Biochemist: The target is the flagellar protein FliT from Rhodohalobacter sp. SW132, possibly one domain of it, and the binder is a nanobody. Residues are counted sequentially along each chain, not by an antibody scheme.

Target sequence, FliT: MNNVQKQLDELIQKSSSILNELKNESPSIERIRETLDLRELNIEKLGMIASGFRMDELNENQQQIIREQFDRFADLHEQIETALKDELIRSRETLTSATRQRKAEQKYHVLEKPDITHF
Starting nanobody sequence: QVQLQESGGGLVQAGGSLRLSCAASGSISSTYAMTWYRQAPGKQREWVATMMIFGYGAYASSVEGRFTLSRDNAKNTVYLQMNSLKPEDTAVYYCNLFLRGVEYWGQGTQVTVSS

The two are predicted to dock like this:
Amino acid sequence: MNNVQKQLDELIQKSSSILNELKNESPSIERIRETLDLRELNIEKLGMIASGFRMDELNENQQQIIREQFDRFADLHEQIETALKDELIRSRETLTSATRQRKAEQKYHVLEKPDITHF
Amino acid sequence: QVQLQESGGGLVQAGGSLRLSCAASGSISSTYAMTWYRQAPGKQREWVATMMIFGYGAYASSVEGRFTLSRDNAKNTVYLQMNSLKPEDTAVYYCNLFLRGVEYWGQGTQVTVSS
């Protein structure tokens, strides 16, 4: 398992854990925040190792696994954003101000990190 | 369903620059990965670069330092800025997306680099 696969697998596991928590009757905002913080470390590590990633050095099976991991994570991330939006609407200002700001910052910072993406 | 359209190809002298675009129809989250491939006549299709999730780019060693990925989320478009072009970069360039278990390909755009 290469480093990119490892980080994607961990992103998928943590993202699944967040979704499971959001489906609970009374989701723990603190547990979700902690898991989001840990997930950010995986995202940062993925960015650090991206420059060494060579899709064409992988066999076809490994390439397919990586494509499926990208697809799976993107789907989970979309579901998390939907579920967090619904929870923020229900939870109002007192419970969700820090979580709402962190979610927006995480999404913005990852998409806008030019040194990692050479933008 | 998604349709991909490449543009920005053409004829350029060695050392020159081109910017390729891959525009996607429909709404695509910026978290999905998008990939550029190229194929020269008589050669196998070659991976060029992947705009990974969260915007991180991975590049083939033959293009690293010369090619740069970027994304305009408002336009559902990924760009490939190609600088310091060489005759060996001559190929048809394709963008590719794997989304919800389905693989999508554009029709390709020709890049020709003359010496």

How does the starting design sit?

Structural biologist: All of this is computed: each effect is a structure prediction model's view of the interface, and no experiment has tested it. In the model, the nanobody lies across FliT helices and a short loop. From CDR2, Met52, Ile53, Phe54 and Tyr56 cover a greasy patch including the target's Ile43, Leu46, Phe70 and Phe73. From CDR3, Phe98 packs on target Arg67, Glu68 and Asp71, while Arg100 forms salt bridges with target Asp75 and Glu78. In the framework, Glu64 pairs with target Arg54. CDR1 lies near target Ala74 and His77.

Biochemist: The first round is M52F. Met52 packs on target Val4, Leu46, Ala50 and Phe70. What does phenylalanine do there?

Structural biologist: It is predicted to be strongly harmful, and the model no longer settles on a binding pose. Both side chains are hydrophobic, so polarity isn't the problem; perhaps the rigid ring fits less easily than flexible methionine. The parent sequence stays as it was.

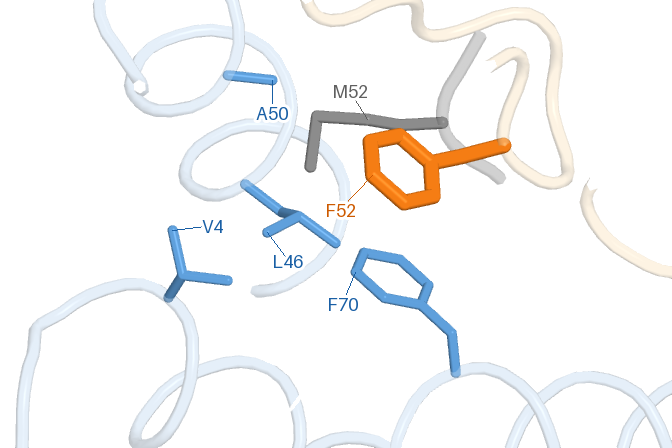
M52F with target residues Val4, Leu46, Ala50 and Phe70; the old side chain is gray, the new one orange and the target blue. Throughout, dashed lines are the polar contacts of just the one model drawn; the text follows the consensus of the predictions, so the two can differ.

Biochemist: Next is Y59D, also in CDR2. Tyr59 gives a backbone hydrogen bond to target Arg54.

Structural biologist: This is predicted to be strongly harmful, again without a reliable pose. The listed contact doesn't explain it: aspartate also has a backbone, and its negative charge should tolerate an arginine nearby. The substitution is dropped.

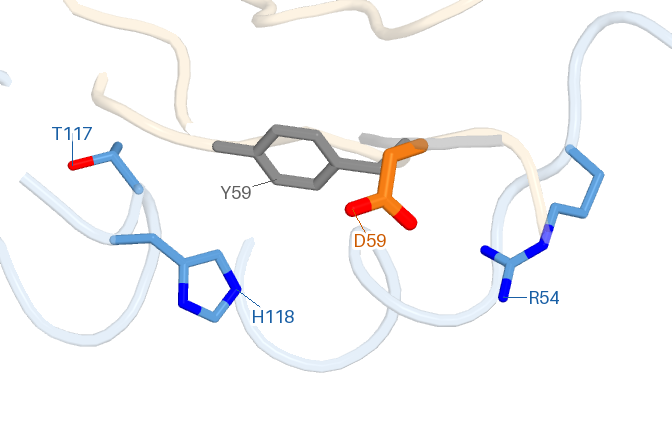
Y59D laid onto the earlier pose, near target residues Arg54, Thr117 and His118.

Biochemist: Then F98D in CDR3, where Phe98 packs on target Arg67, Glu68 and Asp71.

Structural biologist: Predicted to be strongly harmful, with the placement lost. Aspartate gives up the large aromatic surface and brings a negative charge towards two target acids, a likely reason for the drop. Phe98 stays.

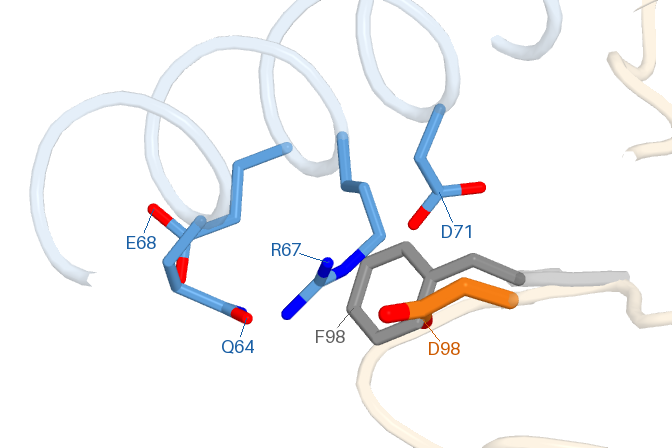
F98D laid onto the earlier pose, with target residues Gln64, Arg67, Glu68 and Asp71.

Biochemist: Y32F in CDR1 removes only a hydroxyl. Tyr32 packs on target Ala74.

Structural biologist: Even so, it is predicted to be strongly harmful, and no dependable pose remains. Phenylalanine could still pack on an alanine, so the recorded contact doesn't account for the loss. The parent sequence is unchanged.

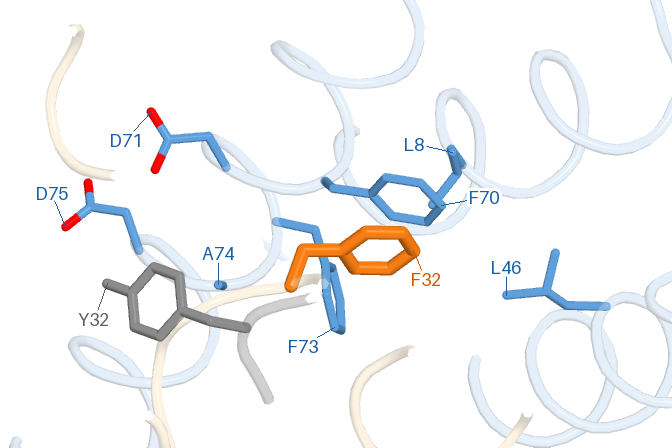
Y32F laid onto the earlier pose, with target residues including Asp71, Phe73, Ala74 and Asp75.

Biochemist: Y56N is next. Tyr56 lies in CDR2, against target Ile43, Leu46 and Gly47.

Structural biologist: It is predicted to be strongly harmful, and the model can't place the binder with confidence. Asparagine is smaller and more polar, so it probably covers this hydrophobic patch poorly. Tyr56 is kept.

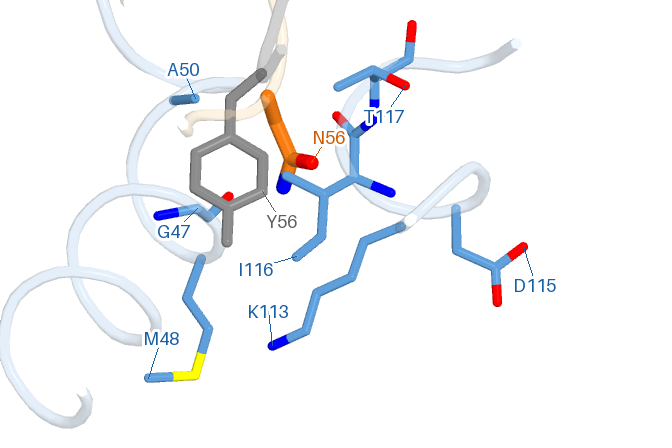
Y56N laid onto the earlier pose, with target residues including Gly47, Met48 and Ala50.

Biochemist: L99K moves to CDR3. Leu99 only grazes target Asp71.

Structural biologist: This one is predicted to be helpful, so L99K joins the parent sequence. Lys99 itself still only grazes Asp71, but nearby Glu103 gains a salt bridge with target Arg67. A positive charge plausibly suits a surface carrying Glu68, Asp71, Asp75 and Glu78, though no direct salt bridge from Lys99 appears.

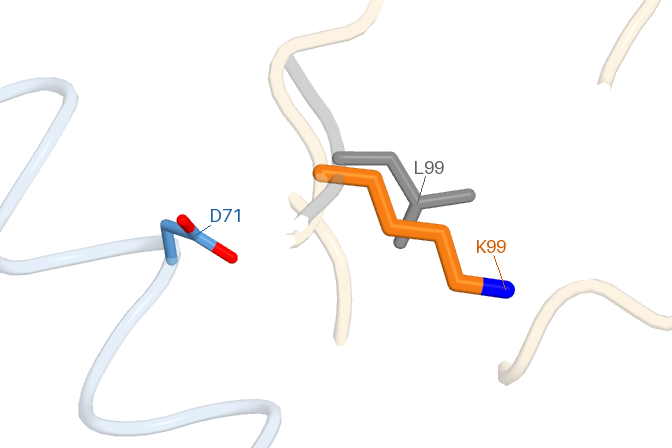
L99K beside target residue Asp71.

Biochemist: M52F comes up again, now on the new parent sequence, where Met52 packs on target Ala50, Phe53 and Phe70.

Structural biologist: It is predicted to be harmful, though this time the pose holds. Phe52 touches the same three residues, but its neighbours shift: Ala33 loses target Phe70, Ile53 loses Leu46, and Tyr32 trades Asp71 for Glu78. The stiffer ring may disturb the packing around it. Met52 remains.

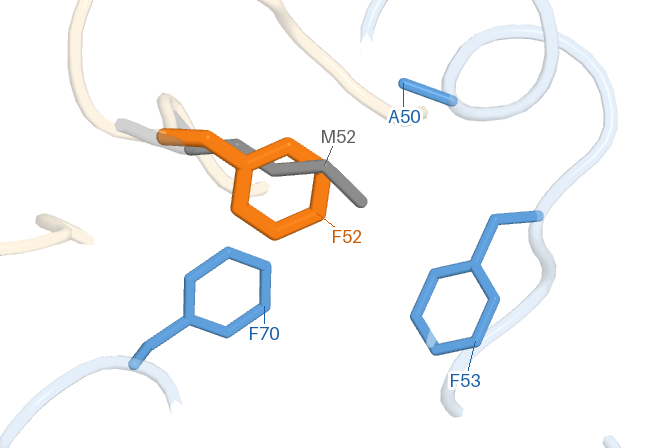
M52F with target residues Ala50, Phe53 and Phe70.

Biochemist: Now a triple, M34L+M52F+R100G. Met34 has no steady target contact, Met52 packs as before, and Arg100 has a backbone hydrogen bond to target Asp71 plus salt bridges with Asp75 and Glu78.

Structural biologist: Together they are predicted to be strongly harmful and are not kept. Gly100 retains the backbone bond but loses both salt bridges, Phe52 keeps its contacts, and Tyr56 comes away from target Leu46. Losing a positive charge beside two acids is a likely contributor, but the round can't isolate it.

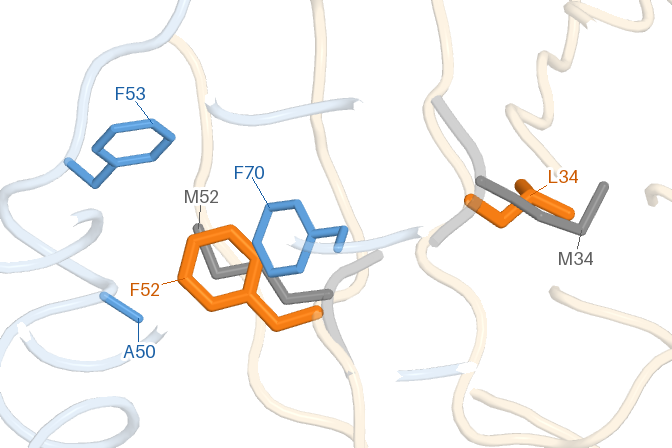
M34L and M52F, with target residues Ala50, Phe53 and Phe70.

Biochemist: E103D shortens an acid in CDR3. Glu103 holds the salt bridge with target Arg67.

Structural biologist: It is predicted to be helpful and enters the parent sequence. Asp103 makes the same salt bridge, so the charge pairing survives, but the contact list doesn't show where the gain comes from.

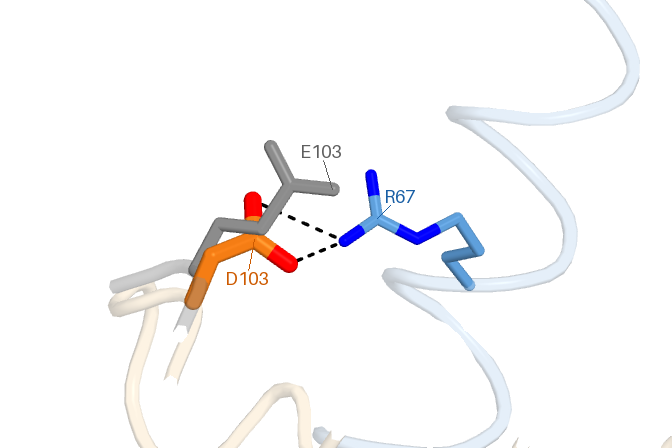
E103D facing target residue Arg67.

Biochemist: Another triple: T31L+Y32R+A58M. Thr31 packs on target Phe73, Ala74 and His77, Tyr32 on Ala74, and Ala58 on Phe53.

Structural biologist: The set is predicted to be harmful, despite some attractive new contacts. Arg32 forms salt bridges with target Asp71 and Glu78, and Met58 reaches Ala50, Phe53 and Phe70. Against that, Leu31 hardly meets the target, Ile53 loses Leu46, and Phe54 loses His77. Added charge pairs may not repay the disrupted packing, but no single substitution can be blamed. The parent sequence stands.

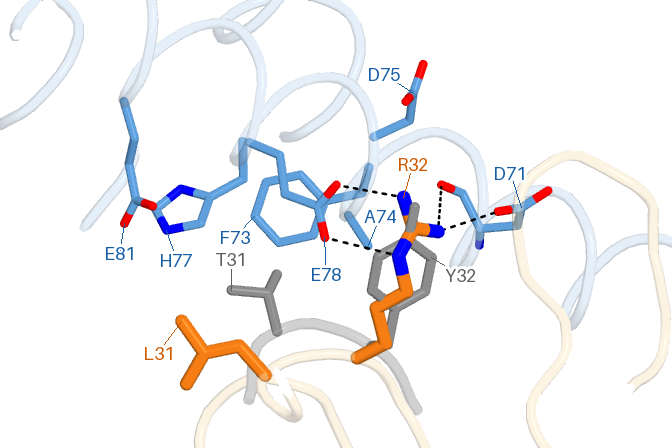
T31L and Y32R among target residues including Asp71, Ala74, His77 and Glu78.

Biochemist: T31N tests position 31 alone, starting from the same three Thr31 contacts.

Structural biologist: It is predicted to be harmless, with no real change either way, so it isn't carried forward. Asn31 keeps target Ala74 and His77 but loses Phe73, and Tyr56 loses Ile43. Both side chains are small and polar, which may be why the swap is tolerated.

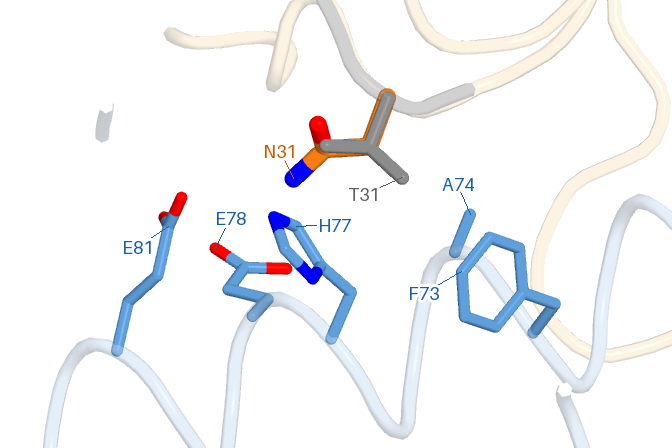
T31N with target residues including Phe73, Ala74 and His77.

Biochemist: A58V makes a small CDR2 side chain bulkier. Ala58 packs on target Phe53.

Structural biologist: It is predicted to be harmful. Val58 adds contact with target Ala50, yet Met52 lets go of Ala50 and Phe53, and Tyr59 loses its backbone bond to Arg54. The extra bulk probably crowds its neighbours. Ala58 stays.

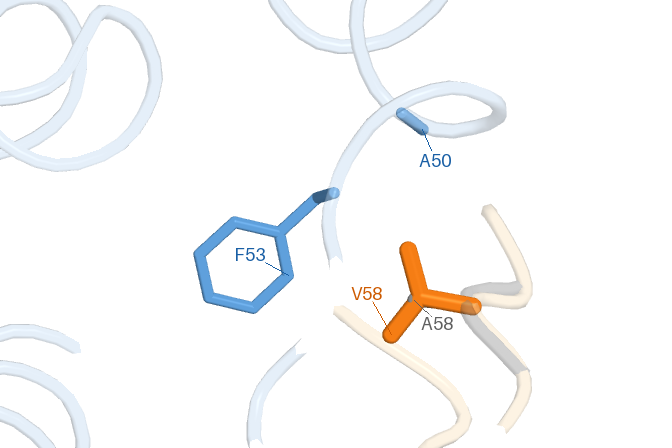
A58V with target residues Ala50 and Phe53.

Biochemist: S29A+Y32F+G101R spans two loops. Ser29 packs on target Glu78, Tyr32 on Ala74, and Gly101 has a backbone hydrogen bond to Asp71.

Structural biologist: The combination is predicted to be harmful and is rejected. Arg101 keeps the backbone bond and adds a salt bridge with target Glu68, while Ala29 still packs on Glu78. Phe32, however, has no steady target contact, and Thr31 loses Phe73. The weaker CDR1 contact may outweigh the new charge pair, though the three effects can't be separated.

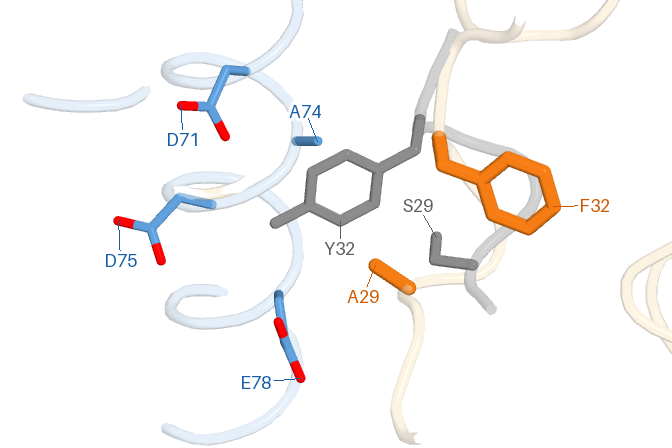
S29A and Y32F near target residues Asp71, Ala74, Asp75 and Glu78.

Biochemist: S29H+Y32H+D103W changes the same two CDR1 positions, plus Asp103 with its salt bridge to target Arg67.

Structural biologist: Also predicted to be harmful. His29 hydrogen-bonds to target Glu81, His32 still packs on Ala74, and Trp103 packs on Arg67 without the salt bridge. Giving up that charge pair may matter, but the blame is shared among three changes. None is retained.

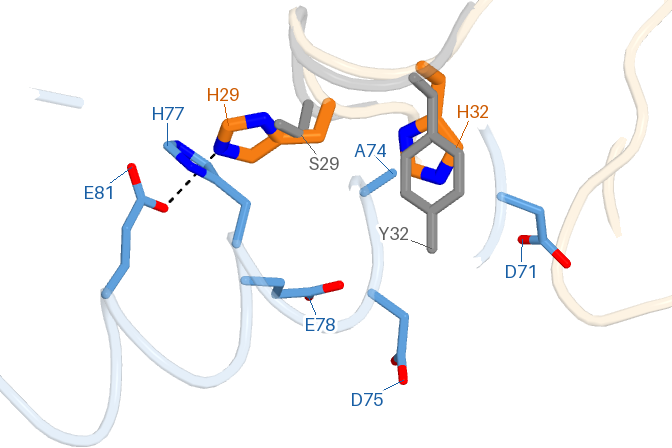
S29H and Y32H with target residues including Ala74, His77, Glu78 and Glu81.

Biochemist: Three CDR3 changes follow: F98H+G101S+D103N. Phe98 packs on target Arg67, Glu68 and Asp71, Gly101 bonds to Asp71 through its backbone, and Asp103 pairs with Arg67.

Structural biologist: They are predicted to be strongly harmful. His98 keeps the packing and hydrogen-bonds to Glu68 and the backbone of Arg67; Ser101 also gains a bond to Glu68. Neutral Asn103 barely meets Arg67. Extra hydrogen bonds evidently don't rescue the set, and the lost salt bridge is one plausible cause. The parent sequence is unchanged.

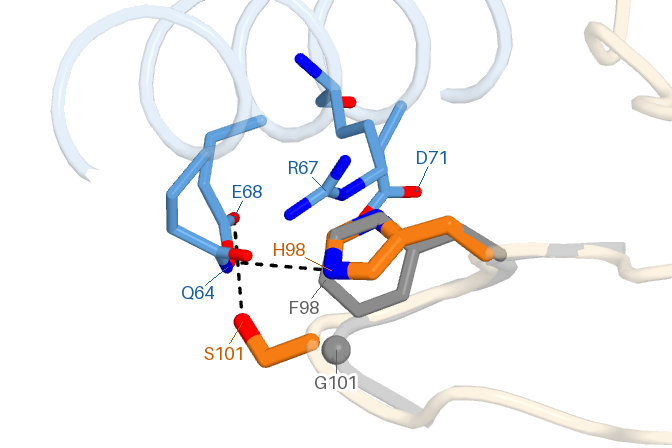
F98H and G101S with target residues Gln64, Arg67, Glu68 and Asp71.

Biochemist: G57K puts a charge in CDR2, where Gly57 just brushes target Ala50 and Ser51.

Structural biologist: It is predicted to be harmful. Lys57 makes no better contact itself. Elsewhere, Ser29 and Thr31 gain hydrogen bonds to target Glu78, and Tyr32 gains one to Asp75, but Thr31, Ala33 and Met52 lose packing on Phe73, Phe70 and Phe53 respectively. That lost hydrophobic contact may cost more than the polar gains return. Gly57 is kept.

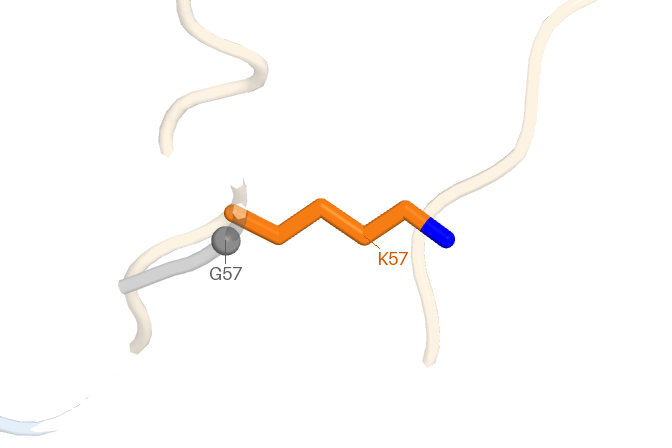
G57K, with no target residue close enough to be drawn.

Biochemist: M52Y tries a different ring at position 52. Met52 now packs on target Val4, Ala50, Phe53 and Phe70.

Structural biologist: It is predicted to be strongly harmful. Tyr52 holds only Phe70, and Ser29, Thr31 and Ala33 each lose a contact as well. A polar hydroxyl probably sits poorly in this greasy area. Methionine remains.

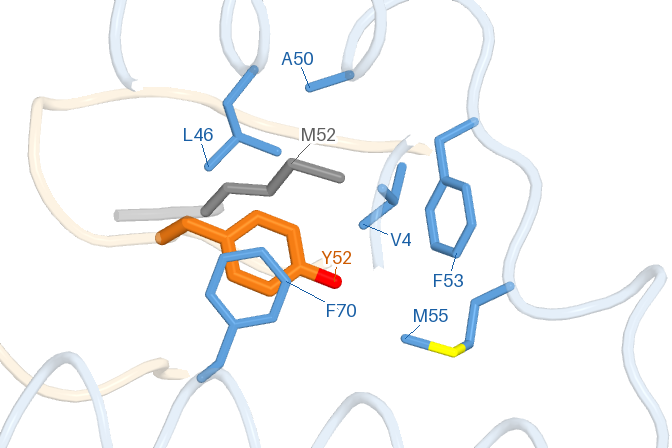
M52Y with target residues including Val4, Ala50, Phe53 and Phe70.

Biochemist: F98M swaps an aromatic for a flexible hydrophobic. Phe98 has its usual three partners.

Structural biologist: It is predicted to be harmful. Met98 still packs on target Arg67, Glu68 and Asp71, while Phe54 loses His77. Since its own contacts persist, the loss may reflect the missing aromatic ring. Phe98 stays.

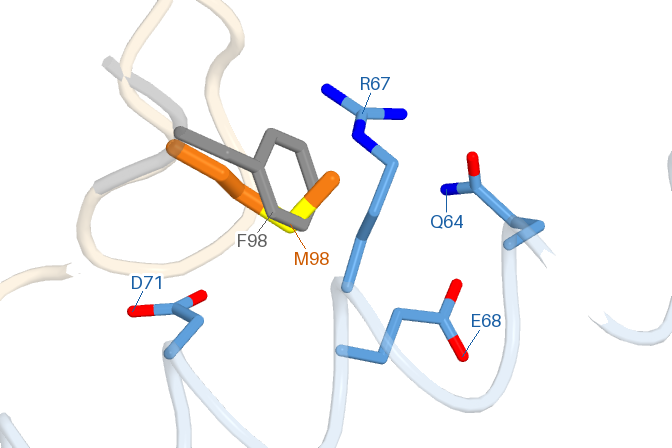
F98M with target residues Gln64, Arg67, Glu68 and Asp71.

Biochemist: T31N+M52W+Y56I changes CDR1 and CDR2 together. Thr31 packs on target Phe73, Ala74 and His77; Met52 on Val4, Ala50, Phe53 and Phe70; Tyr56 on Ile43, Leu46 and Gly47.

Structural biologist: The trio is predicted to be helpful and becomes the new parent sequence. Trp52 packs on target Phe53, Met55 and Phe70, Ile56 keeps Leu46 and Gly47, and Asn31 keeps Ala74. Tyr32 gains hydrogen bonds to Asp75 and Glu78, although Ser29, Ala33 and Ile53 each lose a contact. Tryptophan's broad hydrophobic surface may suit the patch, but the credit belongs to the combination.

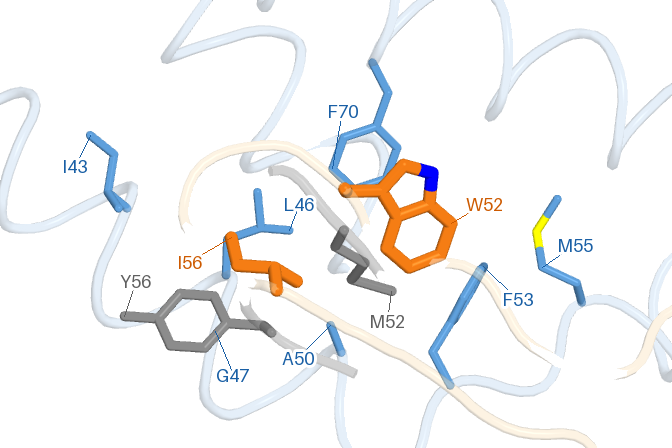
M52W and Y56I with target residues including Leu46, Gly47, Phe53, Met55 and Phe70.

Biochemist: So which design finishes best?

Structural biologist: That last one, carrying T31N, M52W, Y56I, L99K and E103D. It is predicted to be far better than the start, with a confident modelled interface.

Final nanobody sequence: QVQLQESGGGLVQAGGSLRLSCAASGSISSNYAMTWYRQAPGKQREWVATMWIFGIGAYASSVEGRFTLSRDNAKNTVYLQMNSLKPEDTAVYYCNLFKRGVDYWGQGTQVTVSS

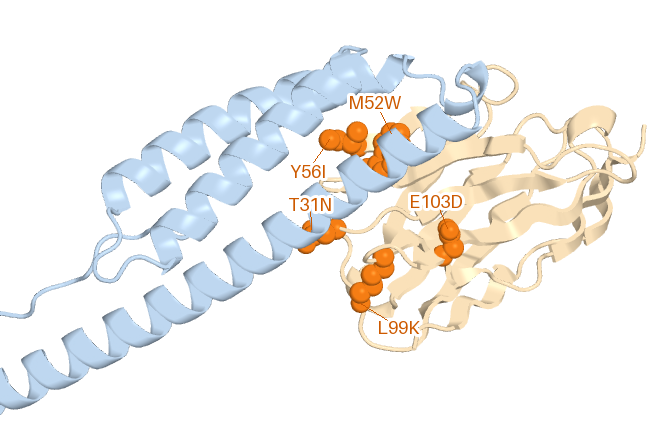
The whole final complex, with the target pale blue, the binder pale orange and the side chains that differ from the start as orange spheres.

Biochemist: What does FliT want from a binder, then?

Structural biologist: The predictions favor a hydrophobic CDR2 over the target's Leu46, Phe53, Phe70 and Phe73. Position 52 accepts methionine or, in the winning combination, tryptophan; phenylalanine and tyrosine do worse. Position 56 wants a sizeable side chain with hydrophobic surface: tyrosine works, isoleucine works in combination, and asparagine fails. Positions 57 and 58 are best left as glycine and alanine.

In CDR3, keep Phe98, since aspartate and methionine each hurt alone. An acid at 103 suits target Arg67, with aspartate favored over glutamate; the sets that removed it did worse. Lysine at 99 helps, and Arg100 faces target acids, though its value was tested only within a set.

In CDR1, keep Tyr32: phenylalanine alone is harmful, and sets replacing it also fail. Asparagine at 31 is tolerated.

Above all, avoid judging a substitution by its new contacts alone. Several rounds add salt bridges or hydrogen bonds and are still predicted to be worse, often with packing lost nearby.